Reading the MmyB-like ligand-binding domain: substitutions across an antibody interface

The chemical problem here is a mixed surface. The target is the MmyB-like transcription regulator ligand-binding domain-containing protein from Curtobacterium, and the site offers a greasy patch of valine, proline and leucine, a histidine and a tryptophan beside it, and a scatter of acidic side chains around it. A binder has to bury the first, stack against the second and answer the charge of the third. Everything that follows, structures and binding effects alike, was computed; nothing was measured.

The target: MPWDRTSDAAFDEQVGSLPDATIVIDRYLDIVAANPLAEALSGALTVGSNLARSMFLDPVLHVTVDDWEHHAAVTVAALRGEVRAHPADRRYVDVVGELMTRSSWFVGDWVRTPLAVPPTSVIAFEHPTVGALTLRFVRLRRPSDEYVFVMWTGANRASIVALHQLSRLISQTPTSTTS

The starting antibody, heavy chain (H:) and light chain (L:): VH: QVQLQQSDAELVKPGASVKISCKASGYISSYITIHWAKQKPEQGLEWIGYIKIYNGETKYNEKFKGKATLTADKSSSTAYMQLNSLTSEDSAVYFCKRRTPPHWGQGTTLTVSS VL: DIQMTQSPASLSVSVGETVTITCRASENIDGVLAWYQQKQGKSPQLLVYAASYLQDGVPSRFSGSGSGTQYSLKINSLQSEDFGSYYCQHLWKPPETFGGGTRLEIK

Backbone model:
Amino acid sequence: MPWDRTSDAAFDEQVGSLPDATIVIDRYLDIVAANPLAEALSGALTVGSNLARSMFLDPVLHVTVDDWEHHAAVTVAALRGEVRAHPADRRYVDVVGELMTRSSWFVGDWVRTPLAVPPTSVIAFEHPTVGALTLRFVRLRRPSDEYVFVMWTGANRASIVALHQLSRLISQTPTSTTS
Amino acid sequence: QVQLQQSDAELVKPGASVKISCKASGYISSYITIHWAKQKPEQGLEWIGYIKIYNGETKYNEKFKGKATLTADKSSSTAYMQLNSLTSEDSAVYFCKRRTPPHWGQGTTLTVSS
Amino acid sequence: DIQMTQSPASLSVSVGETVTITCRASENIDGVLAWYQQKQGKSPQLLVYAASYLQDGVPSRFSGSGSGTQYSLKINSLQSEDFGSYYCQHLWKPPETFGGGTRLEIK
Repeated sequence: MPWDRTSDAAFDEQVGSLPDATIVIDRYLDIVAANPLAEALSGALTVGSNLARSMFLDPVLHVTVDDWEHHAAVTVAALRGEVRAHPADRRYVDVVGELMTRSSWFVGDWVRTPLAVPPTSVIAFEHPTVGALTLRFVRLRRPSDEYVFVMWTGANRASIVALHQLSRLISQTPTSTTS
Repeated sequence: QVQLQQSDAELVKPGASVKISCKASGYISSYITIHWAKQKPEQGLEWIGYIKIYNGETKYNEKFKGKATLTADKSSSTAYMQLNSLTSEDSAVYFCKRRTPPHWGQGTTLTVSS
Repeated sequence: DIQMTQSPASLSVSVGETVTITCRASENIDGVLAWYQQKQGKSPQLLVYAASYLQDGVPSRFSGSGSGTQYSLKINSLQSEDFGSYYCQHLWKPPETFGGGTRLEIK
């Protein structure tokens, strides 16, 4: 049901009520919902973005995400798993096909990366406003749902403080004054 | 902001070994990768390799395999580079740096002289 | 290994002029490139990351551009504090090689 995107509005309400940075992705890794704190963490976490496209086609992520190579390998492994689980799904052909033509790194990883890559639950990167962040994240999927909630929390005290600072900056949205 | 503090300049004899340190401070996480580079006078910069502090994983420029050995102490967030079998060709300034975003230590001058 | 060809090797210019320094990669690096400034006896300092993103605190007269294998650093309205050495570095994959450098001297 393509018009059933009303569930996206329900996701917007759900993630908007959560205190932690949260996005909702579909099985193609498209972001269908993101709360303000998640969007403040990275432009890659905005609605309409695709996590695989961002990982392989955004040079900022390549430079600012620590251990980017491992996160890229995990992304490739995830896509391989989805392609194998859904061999008739043409949408995966589109996602994989784009990356195969636009990212030589993706091509190399697609061929070389083992089927089982140790999962990640921590990501470290440099944030333009609050500096170095080390975040723990979890993926939550309900059994009957093809959507995944991804939530981030600070992995150390400095990152918890930095997230609180970022959250305060977001809540201090300036009131527009027409002069 | 992470700061990278390197050990002091070294004057050593040919054939010796030296161990240069690079301590990361500031908003420190064990999830930091430290890269190393060599700069000889008037010869530009060469990338040596990296070490991931949290698990000790390394990657080397083939040119420096056998010459350089990278290690780390996770508890102190310190990376080390040992240089073996020193010759006058190893005399240089050695830098550590973060990759994300690039940030450089102050450099350690190594002089190999008889 | 990816080779970085940087030009010119040296340049003598006057304050107020516009300078362009180029780096060519021997293969595609997808914009994963940094530019550094190095003063005599000092460590390199980051100017531009990811080809075109200006590091905080760097004056806006600096800009980076390029894609694929061709990259440039531009300095508009050169100031006396801008002379020194400039290096590019690809951050695409190990070894993360540097360009040969550009010495910028005030005429």

Residues are numbered sequentially along each chain, not by an antibody scheme. In the starting model, the light chain covered target Pro59, Val60 and Val63, while the heavy chain faced the acids Asp66, Asp67 and Glu126. Each mutant below was compared with the template, meaning the best design up to that point.

We began with H:Y50I + L:G31E. H:Tyr50, in CDR-H2, only grazed target Glu69, and L:Gly31, in CDR-L1, only grazed target Pro59. Bottom line on the pair: predicted binding was about unchanged, and the template stayed. H:Ile50 had no steady target contact, while L:Glu31 now rested against Pro59. Since neither original side chain did much at the interface, there was probably little to lose.

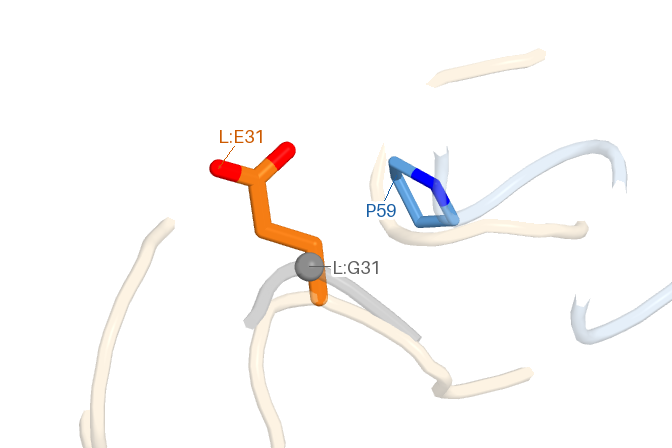
Close-up of L:G31E with target Pro59; the old side chain is gray, the new one orange and the target blue. Here and below, any dashes link polar atoms that lie close in one sampled model; the text goes by what most predictions agree on, which may be fewer bonds.

The next mutant was H:Y31P + L:Y49D. H:Tyr31, in CDR-H1, lay against target Val122; L:Tyr49, a framework residue, covered target Val63. This variant behaved as a compromised binder in the predictions, and the template was kept. H:Pro31 shifted to target Ala124, and L:Asp49 still touched Val63. Elsewhere, H:Arg98 lost its salt bridge with target Glu126. A charged aspartate is a poor match for a valine, which may have contributed, but the two substitutions cannot be separated.

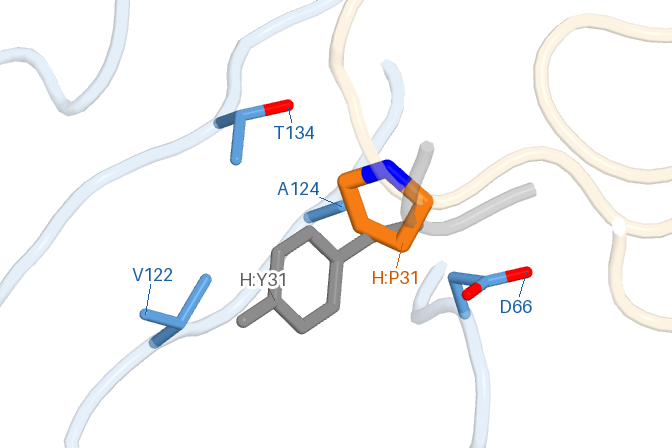
Close-up of H:Y31P with target Asp66, Val122, Ala124 and Thr134.

Then came H:T100L + L:W92Y, both in third CDR loops. H:Thr100 ran along target Val63, Thr64, Val65 and Asp66. L:Trp92 stacked on target His62 and Trp105, and its backbone hydrogen-bonded to His62. Of the two, the template and this mutant, the better predicted binder was the mutant, which became the new template. H:Leu100 touched only Val63. L:Tyr92 kept everything the tryptophan had and added a side-chain hydrogen bond to the backbone of Trp105. A tyrosine combines an aromatic ring with a polar hydroxyl, which may suit this spot, though the pair does not show which substitution helped.

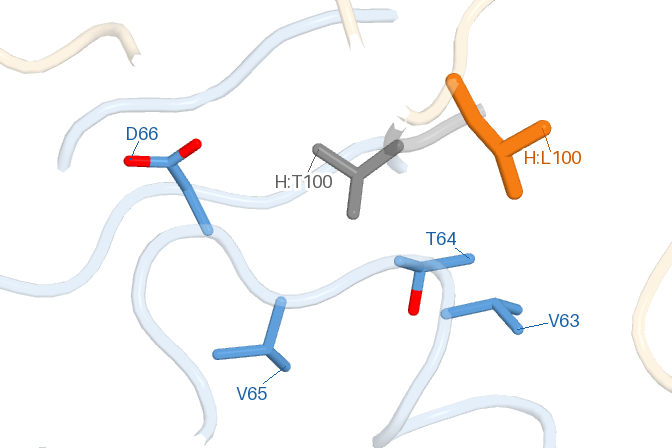
Close-up of H:T100L with target Val63, Thr64, Val65 and Asp66.

The same light-chain position changed again in H:R99S + L:Y92R. H:Arg99, in CDR-H3, hydrogen-bonded to the backbone of target His62, and L:Tyr92 made the contacts just described. Bottom line: poorer predicted binding, so the template stood. H:Ser99 made only slight contact with the target. L:Arg92 formed a hydrogen bond to target Ser104 but gave up both the stacking and the backbone hydrogen bond to His62. Loss of the aromatic ring is a plausible contributor, alongside the shorter side chain at H:99.

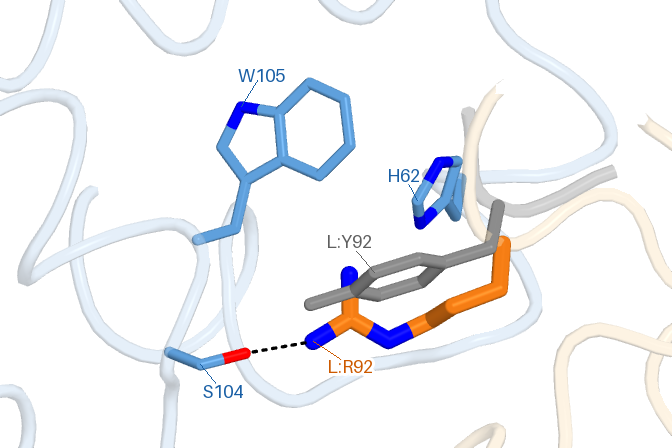
Close-up of L:Y92R with target His62, Ser104 and Trp105.

L:Y92I tested that position alone. The tyrosine it replaced was still stacked on target His62 and Trp105. The variant behaved as a weaker binder in the predictions, and the template was retained. L:Ile92 kept the backbone hydrogen bond to His62 and still packed against both residues, but the side-chain hydrogen bond to the backbone of Trp105 was gone. Isoleucine has no hydroxyl with which to make it, and that is the likeliest reason.

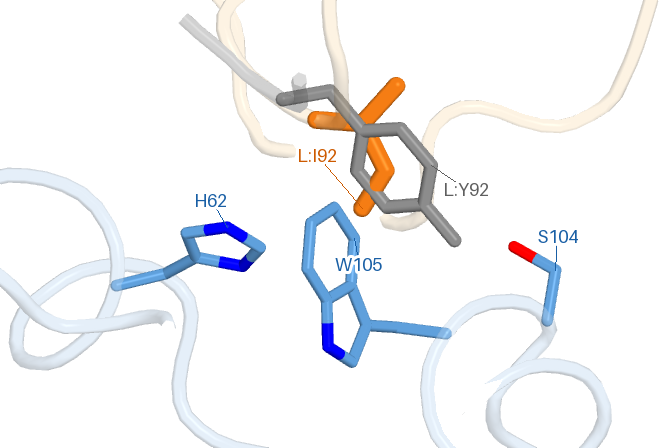
Close-up of L:Y92I with target His62, Ser104 and Trp105.

Two residues numbered 50 changed together in H:Y50H + L:A50I. H:Tyr50 still only brushed target Glu69; L:Ala50, in CDR-L2, sat snugly on target Pro59 and Val60. Of the two designs, the template was by far the better predicted binder, and it was kept. H:His50 had no steady target contact. L:Ile50 reached Pro59, Val60 and Val63, yet its neighbors L:Tyr49 and L:Tyr53 both lost their contact with Val60. The bulkier isoleucine may have crowded them out, though the histidine cannot be cleared of blame.

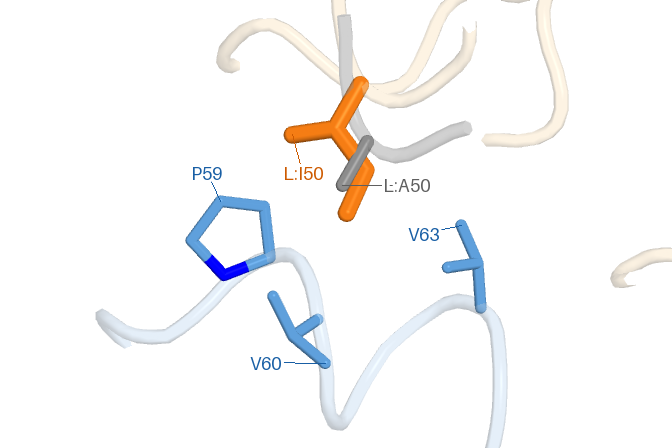
Close-up of L:A50I with target Pro59, Val60 and Val63.

In H:Y27V + H:K52Y, both substitutions were on the heavy chain. H:Tyr27, in CDR-H1, touched target Ala158, and H:Lys52, in CDR-H2, held a salt bridge with target Asp67. Bottom line: predicted binding was about the same, and the template did not change. H:Val27 lost steady contact, and H:Tyr52 packed against Asp67 without the salt bridge. New salt bridges appeared elsewhere, from H:Lys59 to target Glu69 and from H:Arg98 to target Asp66, and these may have made up the difference.

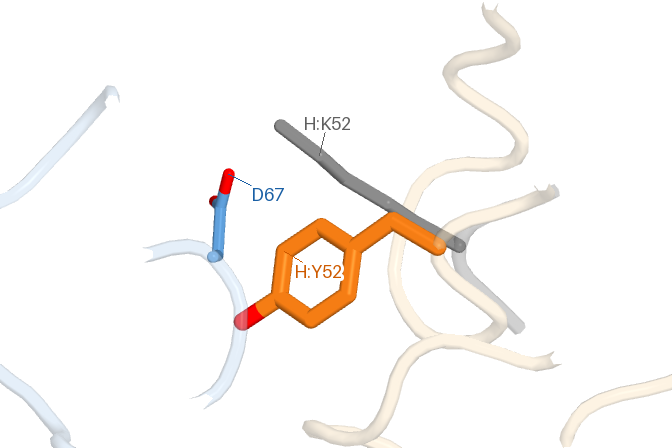
Close-up of H:K52Y with target Asp67.

L:D30N was a single substitution in CDR-L1. L:Asp30 hovered near target Pro59 and the stretch from Arg102 to Trp105 without a firm contact. The variant behaved as an improved binder in the predictions and was carried forward as the new template. L:Asn30 hydrogen-bonded through its side chain to the backbone of target Leu57, and H:Tyr50 picked up a hydrogen bond to target Glu69. Swapping a charged group for a neutral amide probably made the first of these easier to satisfy.

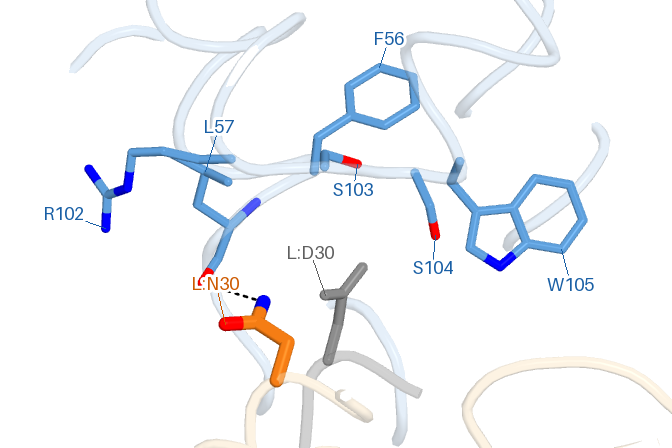
Close-up of L:D30N with target Phe56, Leu57, Arg102, Ser103, Ser104 and Trp105.

H:P102E put an acid in CDR-H3, where H:Pro102 had been only marginally in touch with target Glu126. Of the template and the mutant, neither was the better predicted binder, so the template stayed. H:Glu102 had no steady target contact. Like charges might have been expected to repel here, but a side chain that does not settle against the target probably has little influence either way.

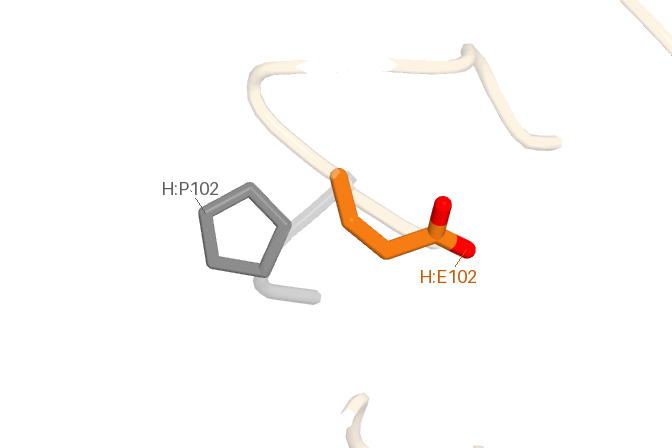
Close-up of H:P102E, with the old binder laid onto the new pose; no target residue is close enough to be drawn.

Next to it, H:R99K + H:L100T changed two adjacent residues. H:Arg99 packed on target His62 and hydrogen-bonded to its backbone; H:Leu100 touched target Val63. Bottom line: improved predicted binding, and the pair entered the template. H:Lys99 made only light contact with His62 and Val63. H:Thr100 spread over Val63, Thr64 and Val65 and hydrogen-bonded to target Asp66. A small side chain with a hydroxyl fits a surface that is part greasy, part acidic, but the credit belongs to the pair.

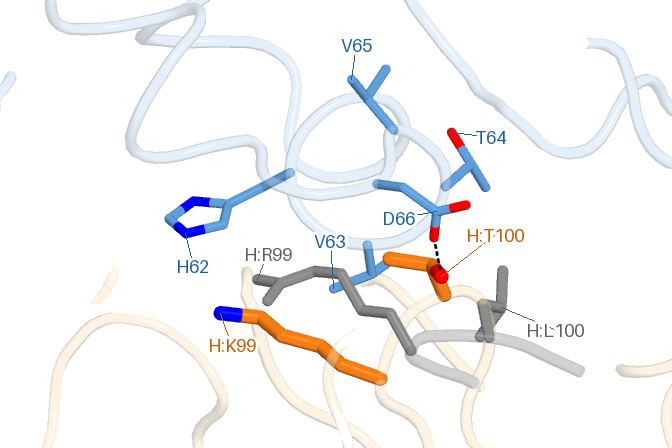
Close-up of H:R99K and H:L100T with target His62, Val63, Thr64, Val65 and Asp66.

Two first-loop residues changed in H:S29Y + L:V32M. H:Ser29 hydrogen-bonded to target Asp66, and L:Val32 covered target Pro59 and His62. The variant behaved as a severely compromised binder in the predictions, and the template was kept. H:Tyr29 gained packing on target Val122, Ala124 and Thr134, while L:Met32 touched the same residues as the valine. Yet L:Asn30 lost its hydrogen bond to the backbone of target Arg102, and L:Tyr92 lost its packing on His62. The larger side chains may have disturbed those neighbors; the contacts alone do not settle it.

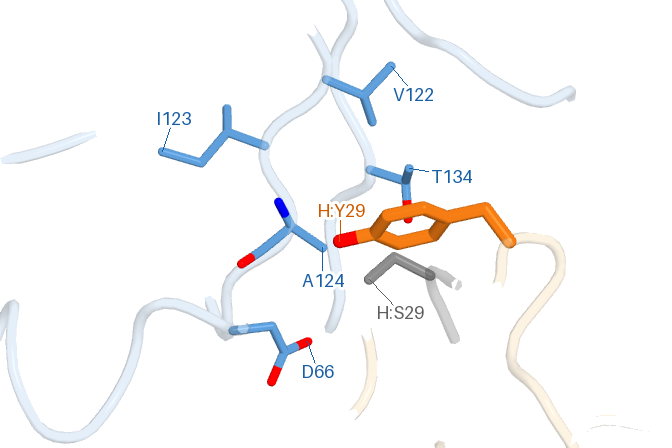
Close-up of H:S29Y, with the old binder laid onto the new pose, and target Asp66, Val122, Ile123, Ala124 and Thr134.

H:K99L + L:Y92T returned to two familiar positions. H:Lys99 was still only lightly engaged, whereas L:Tyr92 now stacked on target His62 and Trp105 and hydrogen-bonded to Ser104 as well. Of the two designs, the template was much the better predicted binder, and it remained. H:Leu99 barely met Val63. L:Thr92 kept only the backbone hydrogen bond to His62. Threonine has a hydroxyl but no ring, so the lost stacking is a reasonable suspect, with H:K99L an unresolved partner.

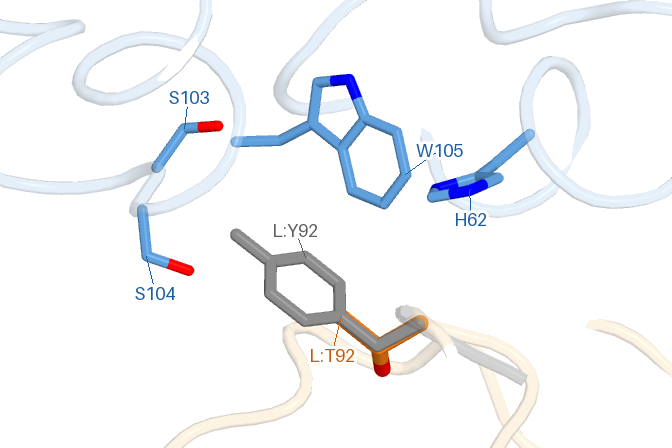
Close-up of L:Y92T with target His62, Ser103, Ser104 and Trp105.

L:K93R was a conservative substitution in CDR-L3. L:Lys93 hydrogen-bonded to target Ser104 and lay against Trp105. Bottom line: predicted binding was about unaffected, and the template stayed. L:Arg93 made the same contacts. Both side chains are long and positively charged, which probably explains the tie.

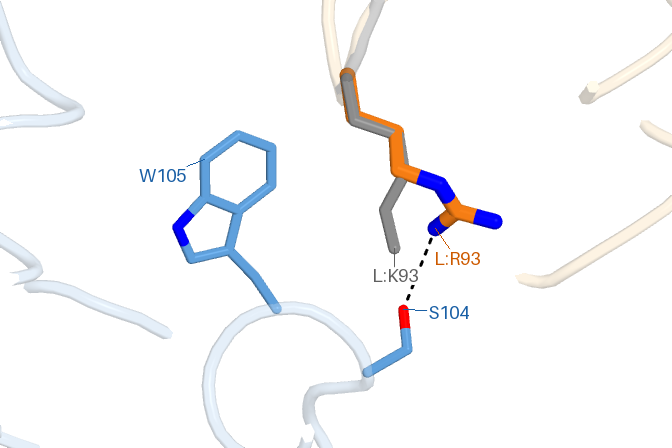
Close-up of L:K93R with target Ser104 and Trp105.

L:G31T + L:L91H paired a light touch with a buried one. L:Gly31 grazed target Pro59, while L:Leu91, in CDR-L3, packed on target Val63. The variant behaved as a far poorer binder in the predictions, and the template was unchanged. L:Thr31 still only grazed Pro59, and L:His91 barely reached His62 and Val63. A polar histidine is a weaker partner for valine than leucine is, which may be part of the story, though the two were not tested apart.

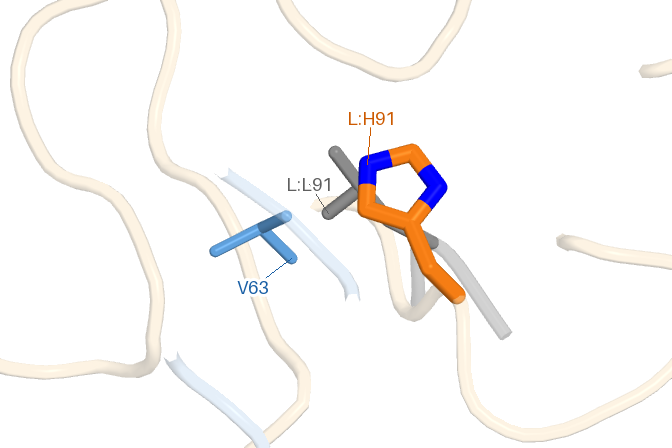
Close-up of L:L91H with target Val63.

The template at this point was the best design overall, predicted to bind far better than the starting antibody. It differs from the start by H:R99K, L:D30N and L:W92Y, with H:100 back to its original threonine.

The final design, heavy chain then light chain: VH: QVQLQQSDAELVKPGASVKISCKASGYISSYITIHWAKQKPEQGLEWIGYIKIYNGETKYNEKFKGKATLTADKSSSTAYMQLNSLTSEDSAVYFCKRKTPPHWGQGTTLTVSS VL: DIQMTQSPASLSVSVGETVTITCRASENINGVLAWYQQKQGKSPQLLVYAASYLQDGVPSRFSGSGSGTQYSLKINSLQSEDFGSYYCQHLYKPPETFGGGTRLEIK

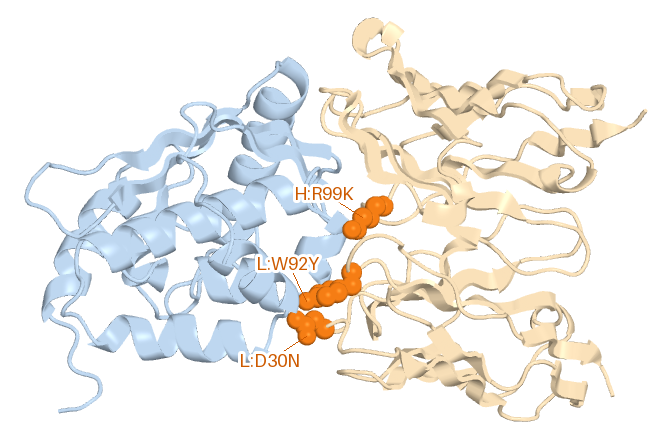
The whole final complex, target pale blue and binder pale orange, with the side chains that differ from the start as orange spheres.

So what does this target want? The predictions favor a tyrosine at L:92, where a ring meets His62 and Trp105 and a hydroxyl finds hydrogen bonds. Isoleucine was worse there on its own, and arginine and threonine appeared only in losing pairs. They favor a neutral asparagine over aspartate at L:30, a result that stands on a single substitution.

Against the greasy patch of Pro59, Val60 and Val63, the best design uses L:Val32, L:Tyr49, L:Ala50, L:Tyr53 and L:Leu91. Pairs that put extra bulk at L:50 or a polar histidine at L:91 did badly, so compact, nonpolar side chains look the safer choice at those two positions.

Toward the acids, the best design offers hydrogen-bonding or basic groups: H:Ser29 and H:Thr100 to Asp66, H:Tyr50 to Glu69, H:Lys52 to Asp67 and Glu69, and H:Arg98 to Glu126. Not all are indispensable, since H:K52Y was tolerated alongside H:Y27V. H:Leu100 also featured in an improved pair, so the case for threonine is suggestive only. At H:99, lysine sits in the best design, while serine and leucine appeared only in losing pairs.

Some positions are forgiving: H:102 accepted a glutamate, and L:93 took arginine as readily as lysine. The caution is to avoid trading away the ring at L:92, and to be wary of larger side chains that gain contacts of their own while their neighbors lose theirs.